# Reshaping a nanobody against Protein yippee-like 4

We start with a 125-residue nanobody whose CDR3 loop lies along the strands and loops of its target, Protein yippee-like 4, with CDR1 and CDR2 touching alongside. Every structure and binding outcome here is a computational prediction, and none has been measured.

The target sequence: MPSCDPGPAPACLPTKTFRSYLPRCHRTYSCVHCRAHLAKHDELISKSFQGSHGRAYLFNSVVNVGCGPAEQRLLLTGLHSVADIFCESCKTTLGWKYEQAFETSQKYKEGKYIIEMSHMVKDNGWD

The starting nanobody: EVQLLESGGGLVQPGGSLRLSCAASGRTSNIAPMGWFRQAPGKGREFVATINWKSGGAYYGDSVKGRFTISRDNSKNTAYLQMNSLRAEDTAVYYCAAVLAIPGVEDYPVTYAYWGQGTQVTVSS

Co-folded model of the target and the binder:
């Protein structure tokens, strides 16, 4: 729940359909290419991940993100089913979504999203 | 630097068994997944097996499931590949590969950075 007045977040824009807006009073991250909103900082779980293009953040939830097909991949922590994710607005690659962890110790990541830092910028609320 | 040395290759009859070893030396304190790959003449490199150094979780290529077993001995920094029920199509140079864990990083895609010189396995009558 936001702790301040949310900014305008229309569910349906006439010319920019299918985009969600995050509350303006929250610290947020946006797509580096098109500035579509991606995630609130309050949804950040961990900064201690890495993708193909450097440091990556694990988020509990994201917006304006599309998923590709789920595929099995070997990660440092074992076999996972993951789906590549991309910005729904501009189709740039962002990272991946954990669909299934095959080791019990890793199941806390299921349903969570990795976005690589190189694909996002800090947007609202950072001073 | 990490160096990987394979051993245990050789000539074996179809249906036979071999055990490959991969000894890691040098700066081995953060060895993470170790794996085995193979390359037959004129073909690309094929994934065979990998083992997570911490958990012991093992994963296999479809062509070897049920016949090969990867294991490890952390005290010797050594991974093993037990190959049973060998077939002619298993003939290849077998390579050991490793990745080092990055301190403070919880997860990332495996990209093998260190490779051994290879050991030849030949399955022939």
């Amino acid at each position: 729940m936001p702790s301040c007045d949310p900014g305008p977040a229309p569910a349906c824009l006439p010319t920019k359909t299918f985009r969600s807006y995050l509350p303006r009073c929250h610290r947020t991250y946006s797509c580096v290419h098109c500035r579509a909103h991606l995630a609130k900082h309050d949804e950040l779980i961990s900064k201690s991940f890495q993708g193909s293009h450097g440091r990556a953040y694990l988020f509990n939830s994201v917006v304006n993100v599309g998923c590709g097909p789920a595929e099995q991949r070997l990660l440092l922590t074992g076999l996972h089913s993951v789906a590549d994710i991309f910005c729904e607005s501009c189709k740039t690659t962002l990272g991946w979504k954990y669909e299934q962890a095959f080791e019990t110790s890793q199941k806390y990541k299921e349903g969570k999203y990795i976005i690589e830092m190189s694909h996002m910028v800090k947007d609202n609320g950072w001073d | 630097e990490v160096q990987l040395l394979e051993s245990g290759g050789g000539l074996v009859q179809p249906g036979g068994s071999l055990r490959l070893s991969c000894a890691a030396s040098g700066r081995t304190s953060n060895i993470a997944p170790m794996g085995w790959f193979r390359q037959a003449p004129g073909k690309g490199r094929e994934f065979v097996a990998t083992i997570n150094w911490k958990s012991g979780g093992a994963y296999y290529g479809d062509s070897v499931k049920g016949r090969f077993t990867i294991s490890r001995d952390n005290s010797k920094n050594t991974a093993y590949l037990q190959m049973n029920s060998l077939r002619a199509e298993d003939t290849a140079v077998y390579y050991c590969a490793a990745v080092l864990a990055i301190p403070g990083v919880e997860d990332y895609p495996v990209t093998y950075a260190y490779w051994g010189q290879g050991t030849q396995v030949t399955v022939s009558s």

We number each chain sequentially, without an antibody numbering scheme. In CDR3, binder residues 105 to 110 run between target S48 to G51 and target L74 to T77, making backbone hydrogen bonds to both stretches. Nearby, CDR1 meets target L76, while CDR2 reaches target L74, L76 and E103. Each round changes the template, our best design so far.

## Round 1: Y59T, D107A and Y112Q

We swap Y to T at position 59, D to A at position 107 and Y to Q at position 112. The predicted effect is negative.

In CDR2, Y59 rests against target L74, G78 and L79 and hydrogen-bonds to E103, whereas threonine holds no steady contact. In CDR3, D107 forms a salt bridge with target K109 and hydrogen bonds to Q50, L76, T77 and Y98; alanine keeps only its packing against F49. Position 112 loses a glancing touch on target L74. The pose also shifts, so we cannot blame any single swap.

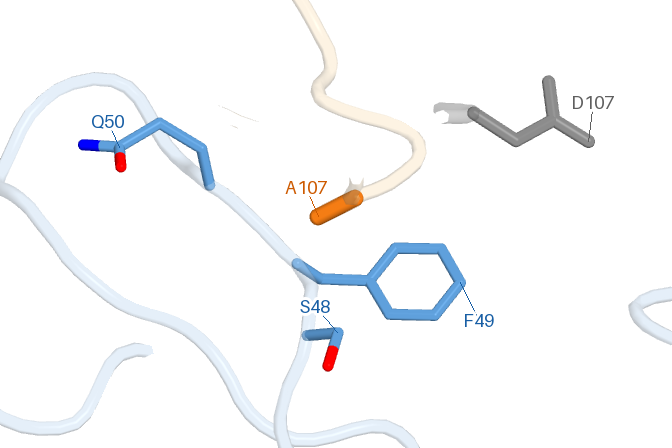
D to A at position 107 near target S48, F49 and Q50, with the old binder laid onto the new pose; old side chains are gray, new ones orange and target residues blue. Throughout, dashed lines are the polar contacts of just the one model drawn; the discussion ignores those that don't recur across predictions.

## Round 2: D107R

With D to R at position 107 alone, the nanobody is predicted to bind far worse. The model cannot place it confidently, so we have no new contacts to read. A long, positive side chain probably fits poorly where a small carboxylate accepts hydrogen bonds and pairs with the target's positive K109.

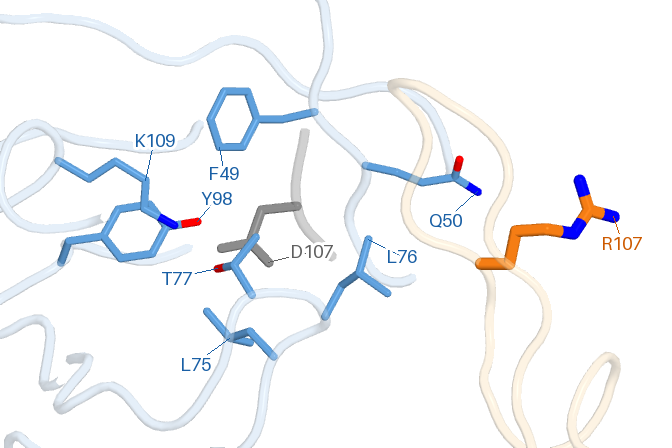
D to R at position 107, laid onto the earlier pose beside target T77, Y98 and K109.

## Round 3: N52R, Y108A and P109Y

Next come N to R at position 52, Y to A at position 108 and P to Y at position 109. This combination is inferior by the score.

In CDR2, R52 trades asparagine's hydrogen bond to the target L76 backbone for one to T77 and a salt bridge with E103. In CDR3, A108 still touches target Q50 and L76 but loses the backbone bond to L76, and Y109 gains bonds to target Q50 and R73. Meanwhile, binder S55 and Y59 release target E103, and binder V110 loses its backbone bond to L74. New polar contacts can evidently come at the expense of existing ones.

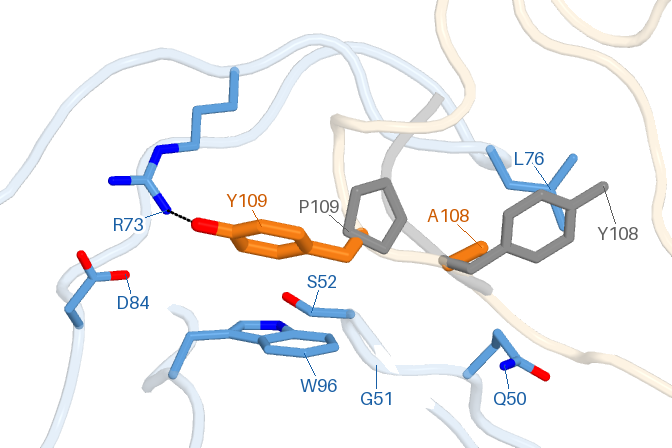
P to Y at position 109 and Y to A at position 108, with target Q50, R73, L76 and W96.

## Round 4: A32T, Y59Q and D107I

Here we change A to T at position 32, Y to Q at position 59 and D to I at position 107. By the model, binding becomes much less likely, and no reliable pose emerges. Isoleucine cannot supply aspartate's salt bridge or side-chain hydrogen bonds, which is a plausible cause. However, the aromatic ring at 59 is also gone, and CDR1 position 32 has grown beside target L76.

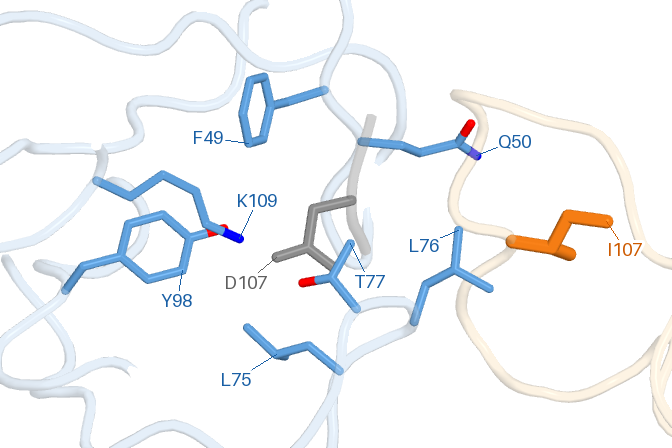
D to I at position 107, laid onto the earlier pose near target F49, T77, Y98 and K109.

## Round 5: I102L, Y108A and V110I

These swaps all sit in CDR3: I to L at position 102, Y to A at position 108 and V to I at position 110. The result is predicted to bind better and becomes the template.

L102 brushes target L76 as well as Q50. A108 preserves tyrosine's contacts with target Q50 and L76, including the backbone bond. I110 stays against target L74 and L75, although the backbone bond to L74 drops out, as does binder S55's bond to E103. The hydrophobic fit may be better, but this round cannot divide the credit.

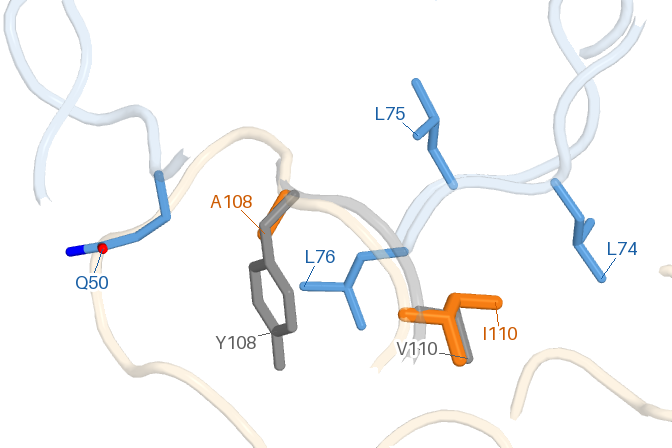
Y to A at position 108 and V to I at position 110, beside target Q50, L74, L75 and L76.

## Round 6: P33G

Swapping P to G at position 33 has a positive predicted effect, and we carry it forward. Proline in this CDR1 position leans on target L76, while glycine makes no steady contact. The contacts therefore do not explain the gain. Perhaps glycine relieves crowding or lets the loop relax.

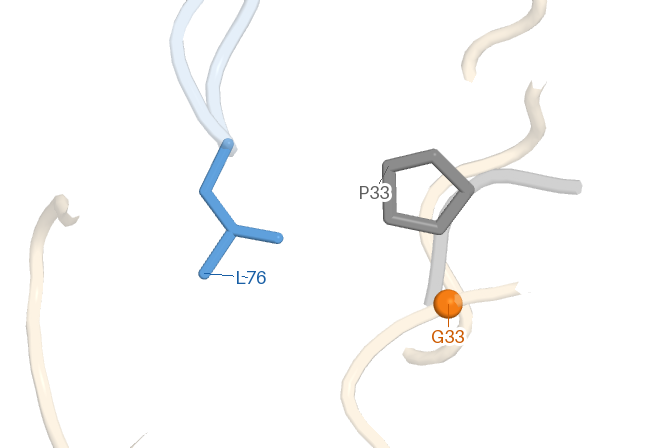
P to G at position 33, next to target L76.

## Round 7: I110V

Reverting I to V at position 110 gives a design predicted to bind more weakly. In the current template, isoleucine reaches target L74, L75 and L76; valine reaches only L74 and L75. The extra carbon seems to help fill this leucine-rich surface, supporting isoleucine's part in round 5.

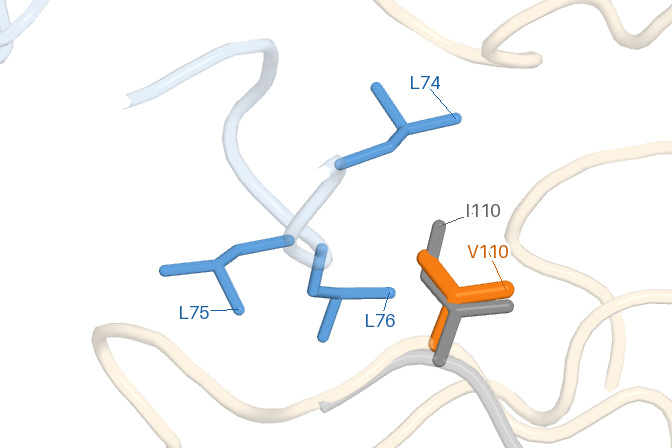
I to V at position 110, against target L74, L75 and L76.

## Round 8: A108Y

Another reversal, A to Y at position 108, is inferior by the score. Both residues touch target Q50 and L76 and make the same backbone bond, and binder P109 even regains contact with target L75. Contacts alone do not account for the loss, but we now have separate evidence favoring alanine here.

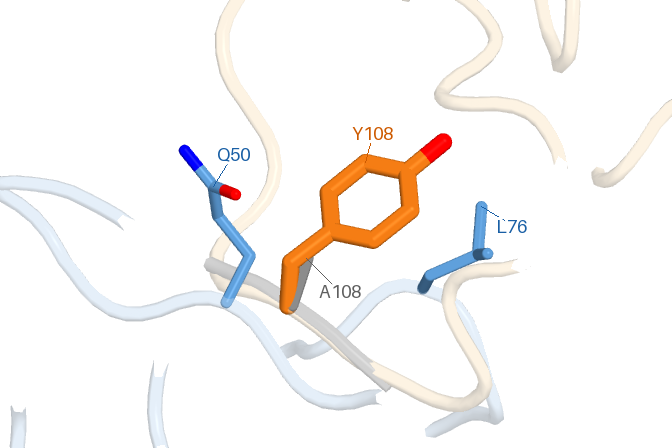
A to Y at position 108, with target Q50 and L76.

## Round 9: Y59P

When we swap Y to P at position 59, predicted binding worsens. Proline keeps contact with target L74 but loses G78 and the hydrogen bond to E103. It lacks tyrosine's reach and may also distort the binder's backbone in CDR2.

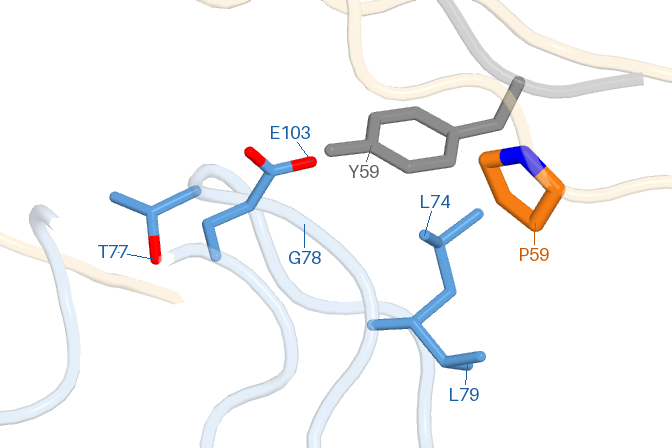
Y to P at position 59, near target L74, G78, L79 and E103.

## Round 10: A108F

For A to F at position 108, the predicted effect is strongly negative. The contacts with target Q50 and L76 survive, while neighboring binder P109 exchanges target G51 for L75. That small rearrangement hardly explains so large a drop. Since both aromatics trail alanine, we can infer that bulk is unwelcome here.

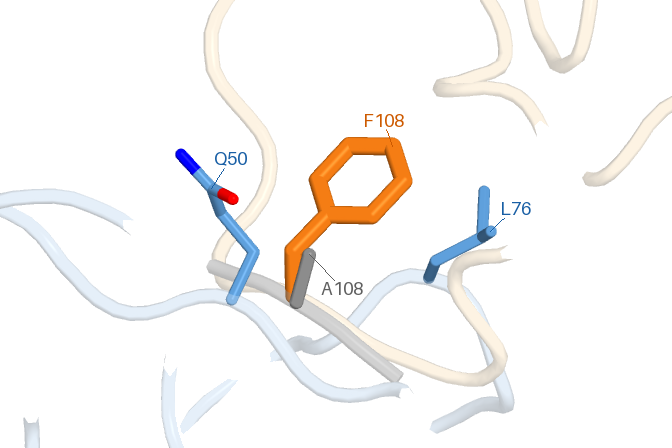
A to F at position 108, beside target Q50 and L76.

## Round 11: I110P

Changing I to P at position 110 makes binding less likely, by the model. Like valine, proline touches target L74 and L75 but misses L76. Both results suggest that isoleucine's longer hydrophobic reach matters.

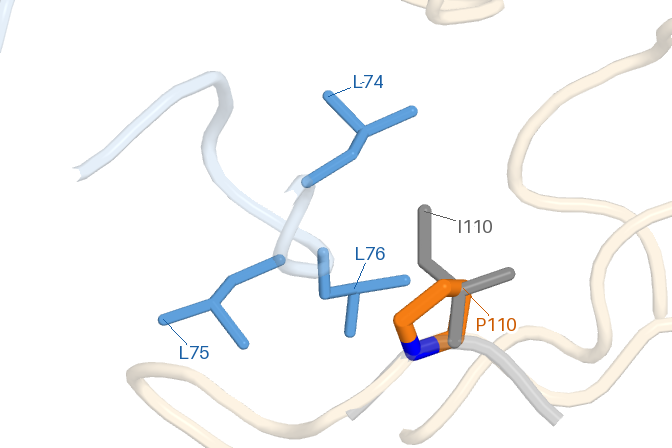
I to P at position 110, with target L74, L75 and L76.

## Round 12: D107E

With D to E at position 107, predicted binding is essentially unchanged, and the template keeps aspartate. Glutamate retains the salt bridge to target K109 and the bonds to Q50, L76 and T77, losing only the bond to Y98. The site appears to tolerate extra length when the carboxylate remains.

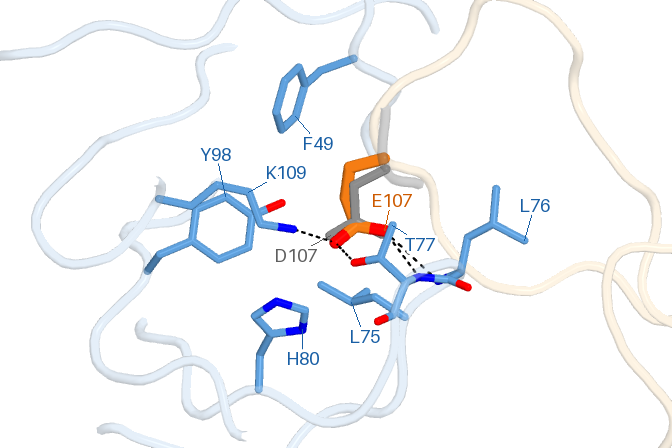
D to E at position 107, among target L76, T77, Y98 and K109.

## Round 13: A32I

The swap of A to I at position 32 is predicted to bind far more weakly. Alanine only grazes target L76, whereas isoleucine packs against it, so more contact accompanies a poorer result. Together with glycine's gain next door, this suggests that CDR1 has little room for bulk here.

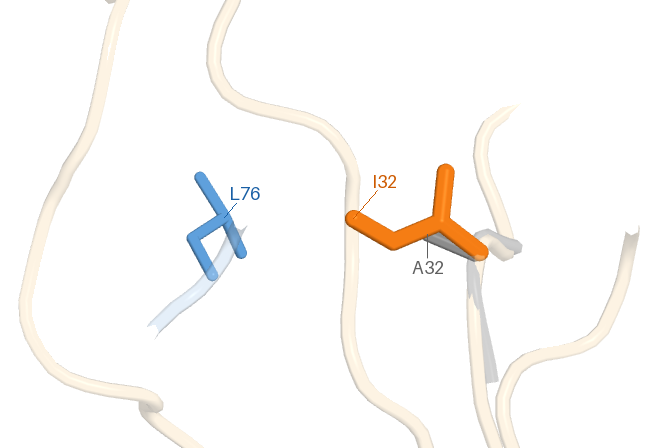
A to I at position 32 near target L76, with the old binder laid onto the new pose.

## Round 14: P109R

Now we try P to R at position 109, and the predicted effect is negative. Arginine keeps proline's contacts with target G51 and W96, adding hydrogen bonds to Q50 and S52 and a salt bridge with D84. It also brings positive charge close to target R73, and binder Y59 loses its bond to E103. Repulsion, or the loss of proline's rigidity, may outweigh the additions.

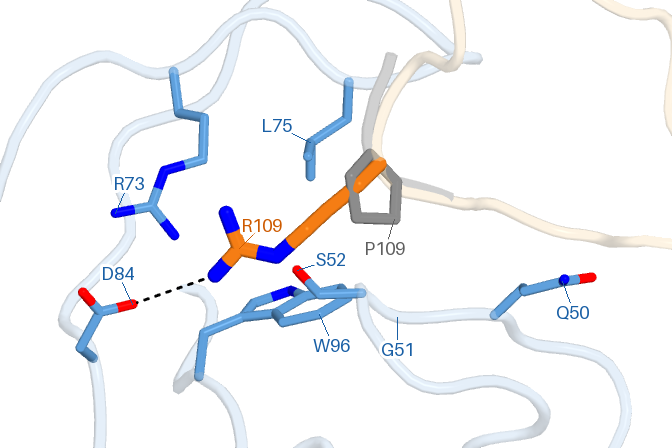
P to R at position 109, with target S52, R73, D84 and W96.

## Round 15: N52L, A108R and P109G

We combine N to L at position 52, A to R at position 108 and P to G at position 109. The design is greatly inferior by the score.

L52 gives up the hydrogen bond to the target L76 backbone for light contacts nearby. R108 makes the same contacts as alanine with much more bulk. G109 no longer packs against target G51 and W96, and probably loosens CDR3. This round cannot separate their effects.

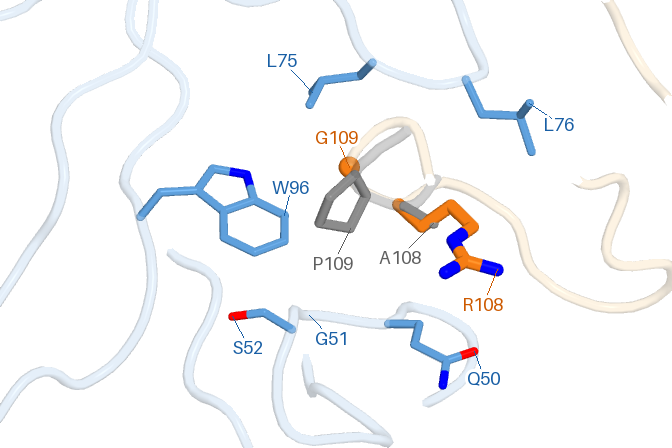
A to R at position 108 and P to G at position 109, near target Q50, G51, L76 and W96.

## Round 16: Y59R, P103L and E106N

Take Y to R at position 59, P to L at position 103 and E to N at position 106. Together they are predicted to bind much worse.

R59 touches target L74 and L79 but loses G78 and the bond to E103. In CDR3, N106 keeps glutamate's bonds to target S46 and S48 but loses the one to target Y108, probably because it is shorter. Binder position 103 has no steady contact either way, though removing proline could alter the loop. Any of these might contribute.

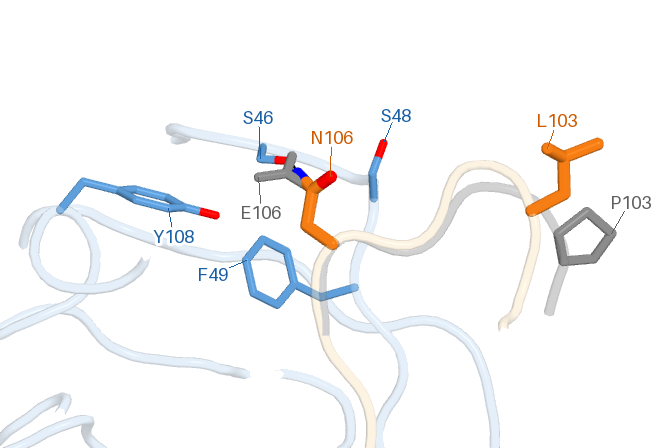
E to N at position 106 and P to L at position 103, with target S46, S48, F49 and Y108.

## Round 17: N52L

On its own, N to L at position 52 is predicted to bind better, and it joins the template. Asparagine's bond to the target L76 backbone disappears, as does binder Y59's bond to E103. Leucine instead lightly touches target L74, L75, L76 and G78. A nonpolar side chain may suit this greasy patch, although such faint contacts are thin evidence. The loss in round 15 now points toward the accompanying swaps at 108 and 109.

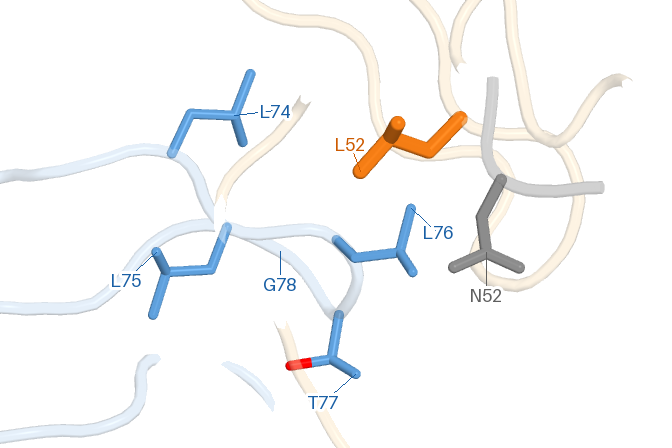
N to L at position 52, beside target L74, L75, L76 and G78.

## The resulting design

Our best design overall comes from round 17 and carries G33, L52, L102, A108 and I110. It is predicted to bind far better than the start, with a confidently modelled interface.

Its sequence: EVQLLESGGGLVQPGGSLRLSCAASGRTSNIAGMGWFRQAPGKGREFVATILWKSGGAYYGDSVKGRFTISRDNSKNTAYLQMNSLRAEDTAVYYCAAVLALPGVEDAPITYAYWGQGTQVTVSS

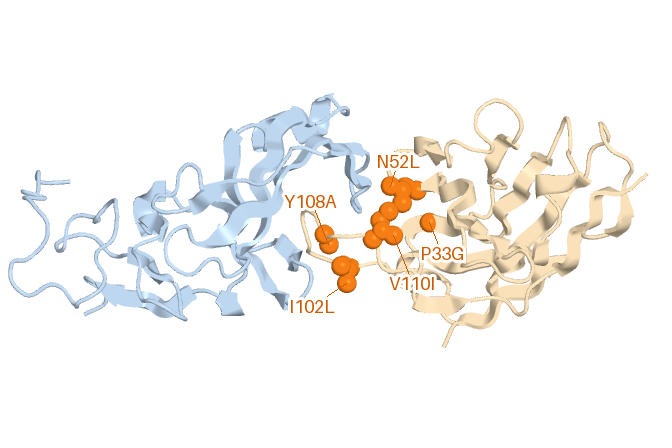
The whole final complex, with the target pale blue, the binder pale orange and side chains that differ from the start as orange spheres.

## What this target wants

The predictions favor an interface carried by binder positions 105 to 110, with backbone bonds to target S48, Q50 and L76. Position 107 wants a carboxylate, D or E, facing target T77 and K109. Position 108 favors small alanine, position 109 proline against target G51 and W96, and position 110 isoleucine against the target's leucines. V105, E106 and L102 also make contacts, but none was tested alone.

Around that core, the predictions favor small residues at binder positions 32 and 33, leucine at 52, and tyrosine at 59 over target L74 and L79. They argue against arginine at 107 or 109, aromatics at 108, shorter side chains at 110, proline at 59 and isoleucine at 32. Extra contacts alone are a poor guide to predicted binding on this surface.